User: How does a small helical binder grip a site that mixes aromatic rings with charged and polar loops? The target is a Knr4/Smi1-like domain-containing protein from Weeksellaceae.

Target: MEIKYLTKMKNTPKIGRFENKGISELEIAKLESEFKIKFPQAYKEFLFLGGKREFILEGWSTEAQYLDWIQANIKESMDDVNLKLKPFFVFAEYNNNQCLFFFLNDGENPPIYGYDEGKIYTNDKGEEVYYKKTKNSFSDCIDNSINHALNNK

Starting binder: MEEQLEQIRQQAEEQMEILKGISGEYYENAEEVYDVADEFQKAVSEGSDDLDAYEEMRERLSEVADEVAKLGSPMKNVWSNAQQVKYLVVLVMQ

Modelled complex:
């Protein structure tokens, strides 16, 4: 796979002694088929470089084998607080009640949002919501997380 | 770390009590998270640098996470605890 967005992750195959392990392009295509969505290019690169296991998103659960489980757990949390969102995909999960996600059809390197069942924010319309934009793009999220992981060594 | 690990151990014990009498398979997975968290806490408090032992703990927790994800929604807290301890083990191995 040609890496367009996650060049820093491609050039950082290890954090300390821990090597990132990706999944194949065939496995990524299978996930797209099972979810009936087309992943943004930046997220496909993340899966290719670290979708089996990665050590960049410290403390978040991101493994491809759990993605269906992760969607279900976060949707249950969002239902508990009556949060309805346009189509989105969760790529990182914590404690069944927090996640990082992007909206579908928001570009090939989409902005990233954080959801937390226990936190209320005010959006641009003055409405109280349980999520906010945390990064302007997926690659910014990953690059920043790489920097933090390397600095904590 | 010690406070976070103690919270995880307490959460795993609570899951063991909730799952008691539902299914032995459910109970055994919650018990394994408790056991690994307890073994890990003891290894850290003793200053152990036995990387093979820490890697085995990660493998045991990965096995729990895989198994409980197949068992469904009642196991989501056990899955979350397993993933959290796995990350703490990674921190110690670094």
């Amino acid at each position: 796979m040609e890496i367009k967005y996650l060049t820093k992750m491609k050039n950082t195959p290890k954090i300390g002694r821990f090597e990132n392990k990706g999944i194949s392009e065939l496995e990524i295509a299978k996930l797209e088929s099972e979810f009936k969505i087309k992943f943004p290019q930046a997220y496909k690169e993340f899966l290719f470089l670290g979708g089996k296991r990665e050590f960049i998103l410290e403390g978040w659960s991101t493994e491809a084998q759990y993605l269906d489980w992760i969607q279900a757990n976060i949707k249950e949390s969002m239902d508990d607080v009556n949060l309805k969102l346009k189509p989105f995909f969760v790529f990182a999960e914590y404690n069944n009640n927090q996640c990082l996600f992007f909206f579908l059809n928001d570009g090939e390197n989409p902005p990233i949002y954080g959801y937390d069942e226990g936190k209320i924010y005010t959006n641009d319309k003055g409405e109280e919501v349980y999520y906010k934009k945390t990064k302007n793009s997926f690659s910014d999220c990953i690059d920043n997380s790489i920097n933090h992981a390397l600095n904590n060594k | 770390m010690e406070e976070q690990l103690e919270q995880i151990r307490q959460q795993a014990e609570e899951q063991m009590e909730i799952l008691k009498g539902i299914s032995g398979e459910y109970y055994e997975n919650a018990e394994e998270v408790y056991d690994v968290a307890d073994e890990f806490q003891k290894a850290v408090s003793e200053g152990s640098d036995d990387l093979d032992a820490y890697e085995e703990m990660r493998e045991r927790l990965s096995e729990v996470a895989d198994e409980v994800a197949k068992l469904g929604s009642p196991m989501k807290n056990v899955w979350s605890n397993a993933q959290q301890v796995k990350y703490l083990v990674v921190l110690v191995m670094q």

Model: It has to cover the rings while finding partners for any polar groups it shields from water. Every structure and binding outcome here is computed, not measured.

User: Is binding preserved in the K76F, Q83W mutant?

Model: No, predicted binding is greatly reduced. The binder's Lys76 forms a salt bridge with target Glu76 and lies against Trp69 and Asn96, while its Gln83 hydrogen-bonds to target Ser61 and Glu63. The mutant cannot be placed reliably, perhaps because bulky rings replace both polar partners.

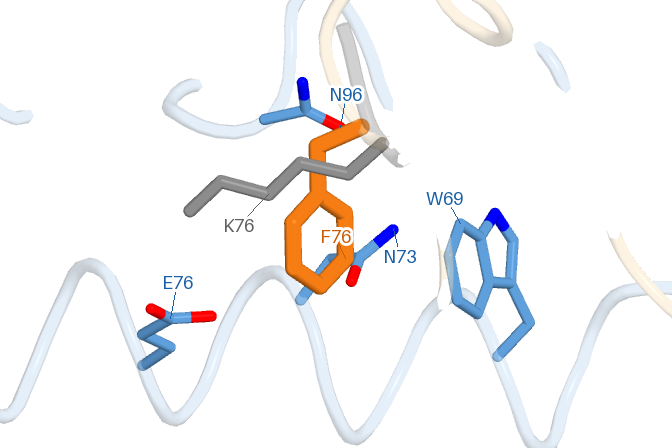
K76F overlaid on the earlier pose near target Trp69, Glu76 and Asn96, with the old side chain gray, the new orange and the target blue. Here and below, any dashes link polar atoms that lie close in one sampled model; the description keeps to bonds found in a majority of the models.

User: Evaluate Y87L with V90W: better, worse or equivalent?

Model: About equivalent in the prediction, so the start remains the working design. Binder position 87 keeps target Gly59 and trades Glu58 for Phe55, while position 90 adds target Glu58 to Phe18 and Phe55. Losses elsewhere, including binder Gln83's bond to target Glu63, may offset the larger ring.

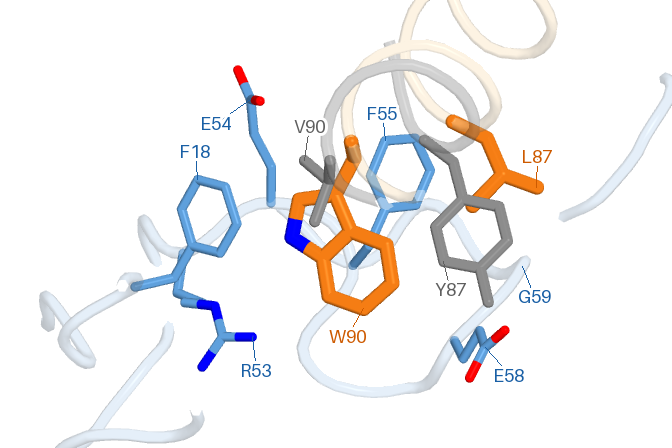
Y87L and V90W with target Phe18, Phe55, Glu58 and Gly59.

User: What happens to binding with V90I?

Model: Predicted binding increases greatly, and this becomes the working design. This helix 4 position keeps target Phe18 and touches Glu54 instead of Phe55. An extra methyl group may fill the space better, though the contacts hardly explain so large a gain.

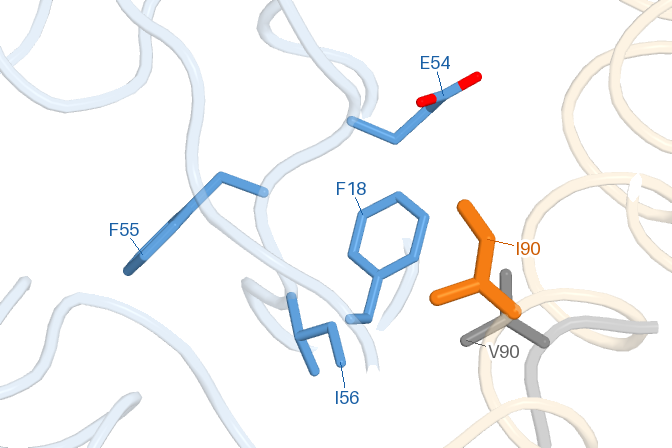
V90I with target Phe18, Glu54 and Phe55.

User: Does Y87F damage the interface?

Model: Yes, binding is expected to suffer, so the binder keeps Tyr87. Either ring rests on target Glu58 and Gly59, leaving the cost of removing the hydroxyl unexplained.

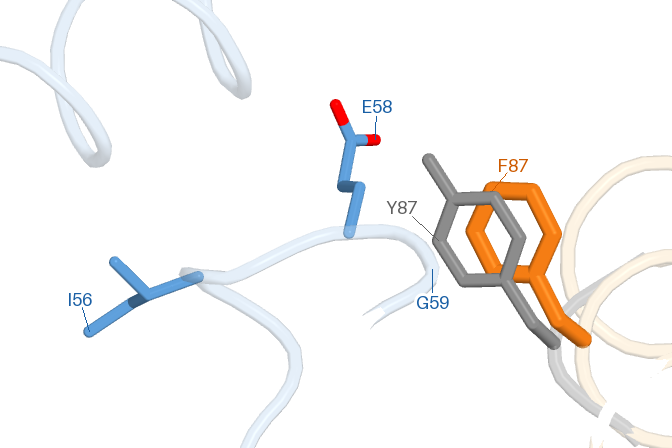
Y87F with target Ile56, Glu58 and Gly59.

User: Does binding survive W79F with Q83N?

Model: It is predicted to fall sharply, with no dependable bound arrangement. The binder's Trp79 had covered target Ser61, Tyr66 and Trp69, and its Gln83 had bridged target Ser61 and Glu63. Smaller side chains may fall short of these partners, but neither substitution can be blamed alone.

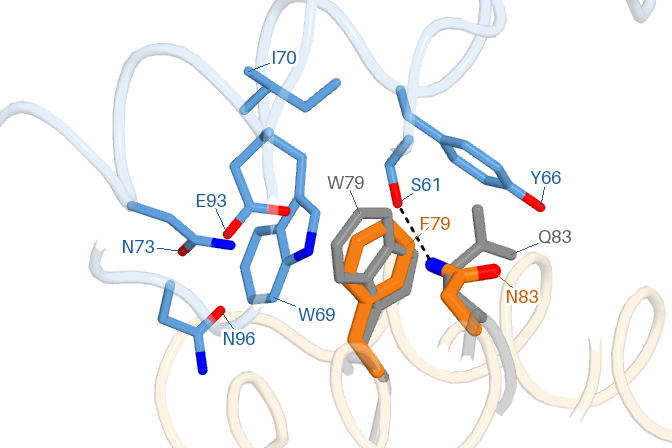
W79F and Q83N with target Ser61, Tyr66 and Trp69.

User: Is D66H a better, worse or equivalent binder?

Model: A far worse one, as modelled. Asp66, on binder helix 3, hydrogen-bonds to target Tyr66. Histidine yields no trustworthy complex, suggesting that a compact carboxylate suits this spot better than a mostly neutral ring.

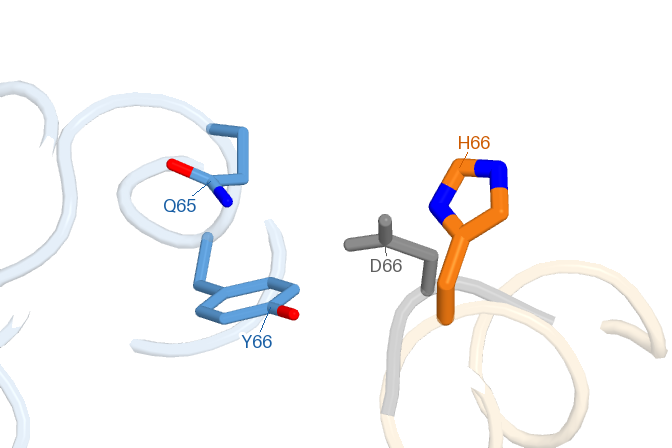
D66H overlaid on the earlier pose beside target Gln65 and Tyr66.

User: Suppose V68A and Y87F go in together. What happens?

Model: Computed binding increases, and both join the working design. Binder position 68 only grazes target Trp69, before and after. The binder's Phe87 adds target Ile56 to Glu58 and Gly59, and its Trp79 gains target Glu93. Since Y87F alone is unfavorable, alanine seems to make the difference, perhaps by letting the helices settle differently.

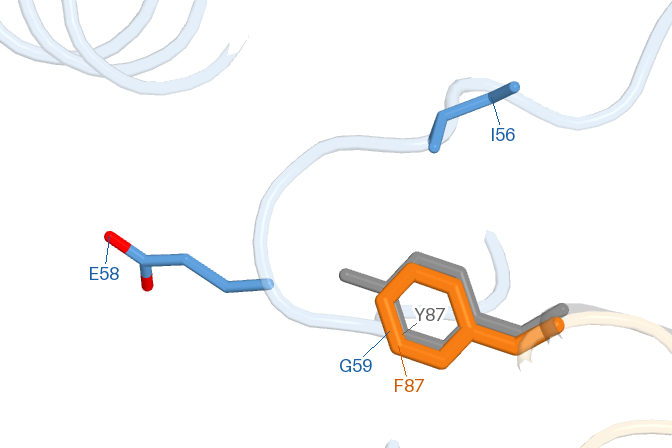
Y87F beside target Ile56, Glu58 and Gly59.

User: Would A68E harm the interface?

Model: Yes, predicted binding suffers badly. The binder's Ala68 just brushes target Trp69, yet glutamate leaves no reliable docking. A longer, charged side chain may be hard to accommodate there.

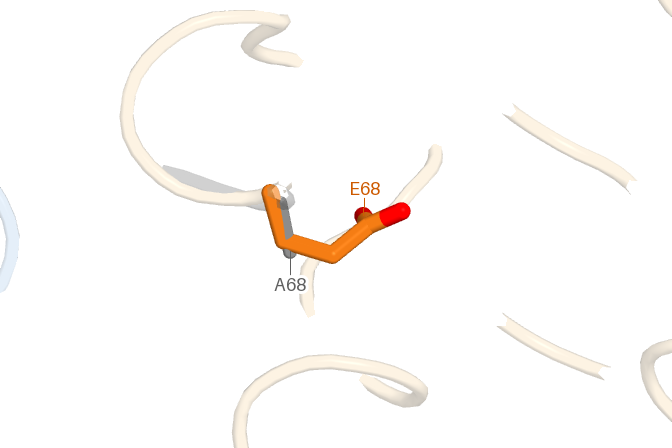
A68E overlaid on the earlier pose, with no target residue close enough to draw.

User: Is binding preserved with A69V and S80A?

Model: Preserved and improved, by prediction, and both are carried forward. Binder position 69 still sits against target Tyr66 and Trp69, where valine offers more nonpolar surface, and position 80 still skims target Asn95 and Asn96. Binder Asp66 loses a backbone hydrogen bond to target Tyr66. Either substitution could supply the gain.

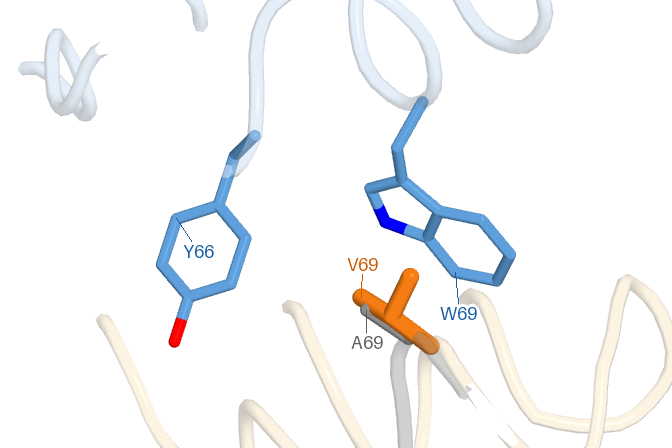
A69V with target Tyr66 and Trp69.

User: How does A65K with I90V rate: better, worse or equivalent?

Model: Worse in the model. The binder's Lys65 hydrogen-bonds to target Ser61 and presses on Tyr66, which alanine only grazed. But its Val90 loses isoleucine's contacts, which in the working design are target Phe18 and Phe55. Binder Gln83 also swaps target Glu63 for the Gly59 backbone, and binder Met93 loses its bond to target Arg17. These losses may outweigh the gains.

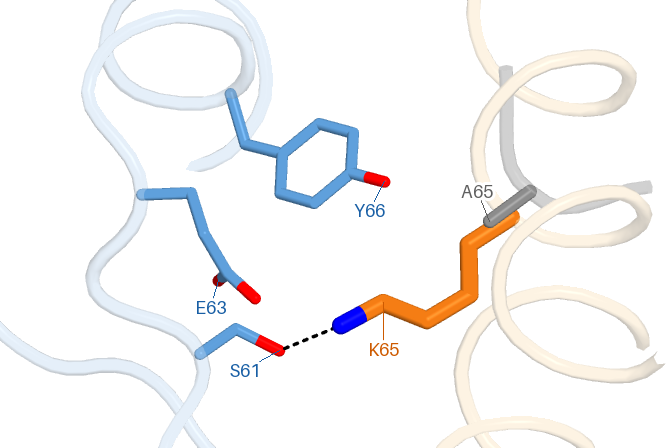
A65K with target Ser61, Glu63 and Tyr66.

User: What happens if R58K accompanies I90V?

Model: Predicted binding stays about level, and neither is kept. The binder's Arg58 sat near the like-charged target Arg53, whereas lysine forms a salt bridge with target Glu54. Binder Val90 holds only target Phe18, but binder Lys86 and Phe87 pick up target Phe55. Better charge pairing may compensate for the smaller side chain.

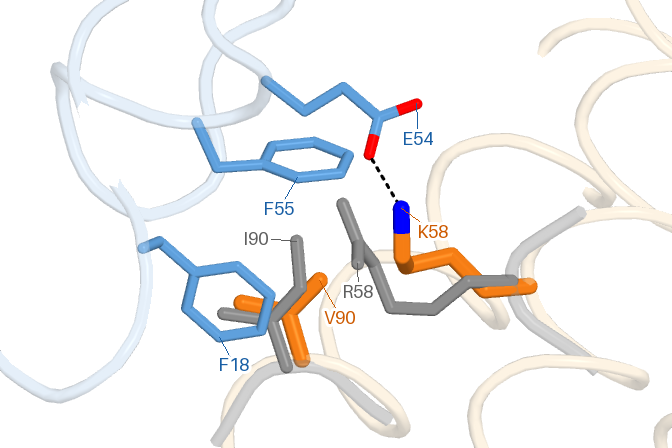
R58K and I90V with target Phe18, Glu54 and Phe55.

User: Can you tell whether W79F with Q84K damages the interface?

Model: Binding is expected to hold, though the working design stays unchanged. The binder's Phe79 retains target Ser61, Tyr66 and Trp69 but gives up Ile70 and Glu93. Its Lys84, like glutamine, lies on target Tyr94 and hydrogen-bonds to Asn95. Phenylalanine is thus tolerated here, casting suspicion on Q83N in the earlier pairing.

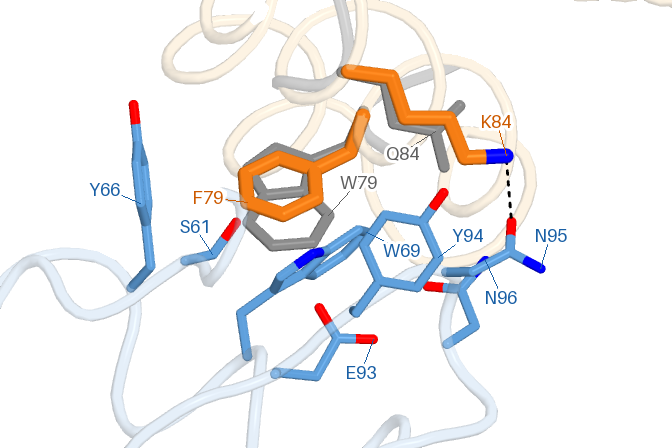
W79F and Q84K with target Tyr66, Trp69, Tyr94 and Asn95.

User: Does the F40L mutant preserve binding?

Model: Yes, predicted binding is essentially preserved, and the substitution is not adopted. Neither side chain at this position on binder helix 2 makes lasting contact with the target.

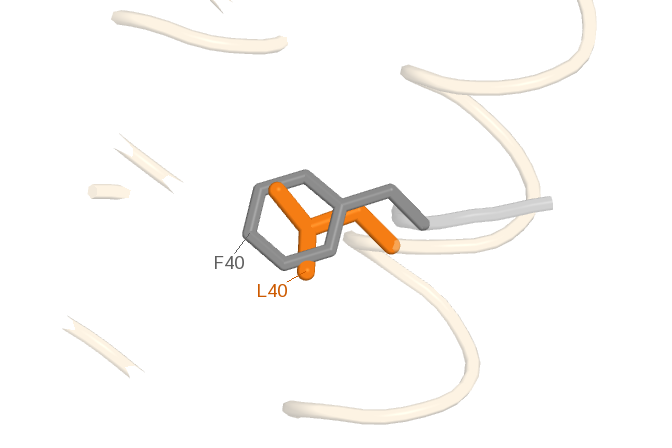
F40L, with no target residue close enough to draw.

User: Evaluate A68L: better, worse or equivalent?

Model: Predicted to be far worse. Where binder Ala68 lightly touched target Trp69, leucine gives no credible complex. Glutamate behaves similarly, so size, more than charge, is the likely problem.

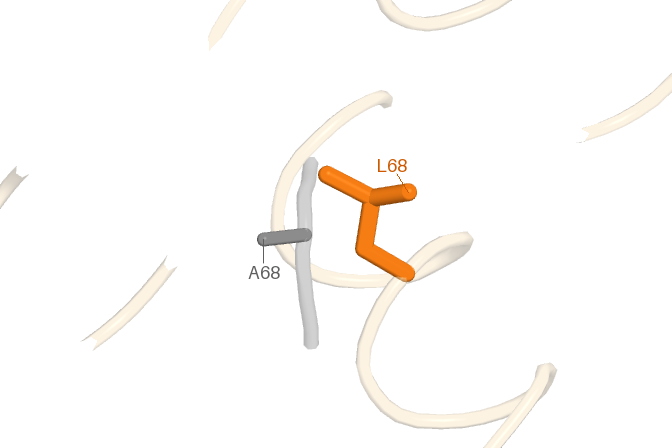
A68L, with no target residue near enough to show.

User: What does introducing V69I with Q83N do?

Model: Modelled binding decreases steeply. The binder's Ile69 keeps valine's contacts with target Tyr66 and Trp69, but its Asn83 bonds only to target Ser61, losing Glu63. Binder Asp66 also loses target Gln65. Asparagine may be too short to bridge both partners, although crowding by isoleucine could contribute.

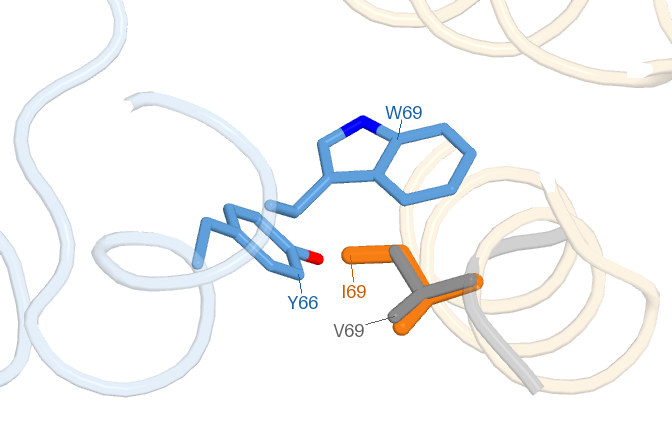
V69I with target Tyr66 and Trp69.

User: Do K76L and A80I damage the interface?

Model: Yes, binding is predicted to suffer severely, and the mutant's placement is uncertain. Leucine cannot reproduce binder Lys76's salt bridge to target Glu76, and isoleucine may crowd target Asn95 and Asn96, which binder Ala80 only skims. Their effects cannot be separated.

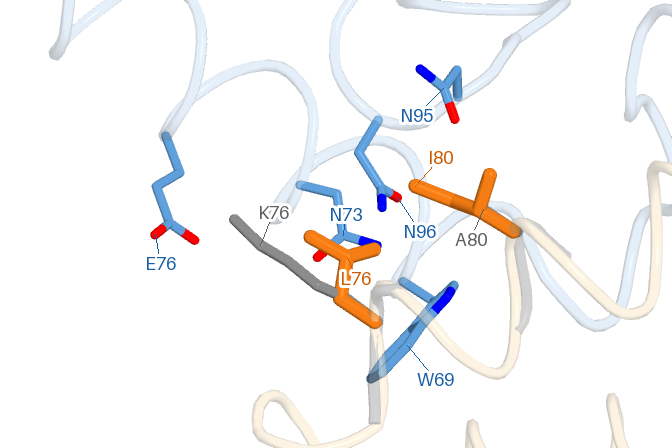
K76L and A80I overlaid on the earlier pose near target Trp69, Glu76, Asn95 and Asn96.

User: Which design comes out best overall?

Model: The one carrying V68A, A69V, S80A, Y87F and V90I, which has a confidently modelled interface and is predicted to bind far better than the start.

Its sequence: MEEQLEQIRQQAEEQMEILKGISGEYYENAEEVYDVADEFQKAVSEGSDDLDAYEEMRERLSEVADEAVKLGSPMKNVWANAQQVKFLVILVMQ

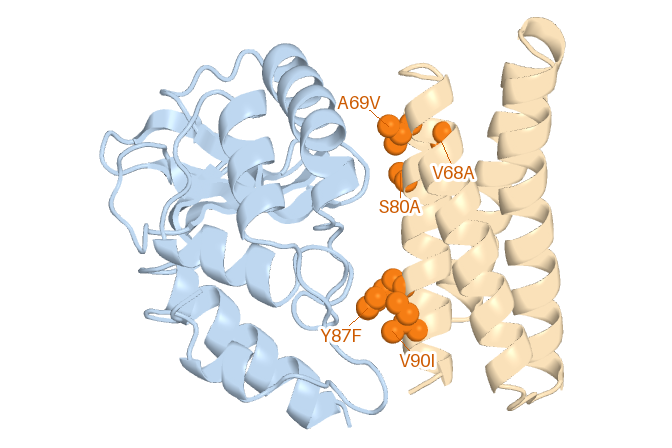
The whole complex, with the target pale blue, the binder pale orange and the side chains that differ from the start as orange spheres.

User: What does this target want from a binder?

Model: The predictions favor closely fitted nonpolar side chains on binder helices 3 and 4. These are isoleucine at 90 against target Phe18 and Phe55, and valine at 69 with an aromatic ring at 79 against target Tyr66 and Trp69. Valine's gain is seen only together with alanine at binder position 80. Likewise, phenylalanine at 87, over target Glu58 and Gly59, is favored only alongside alanine at binder position 68.

They also favor keeping the binder's polar links: Asp66 to target Gln65 and Tyr66, Lys76 to target Glu76, and Gln83 to target Ser61 and Glu63. They argue against histidine at binder position 66 and long side chains at 68. On the less certain evidence of paired substitutions, they also disfavor a hydrophobic residue at 76 and a shorter or bulkier one at 83.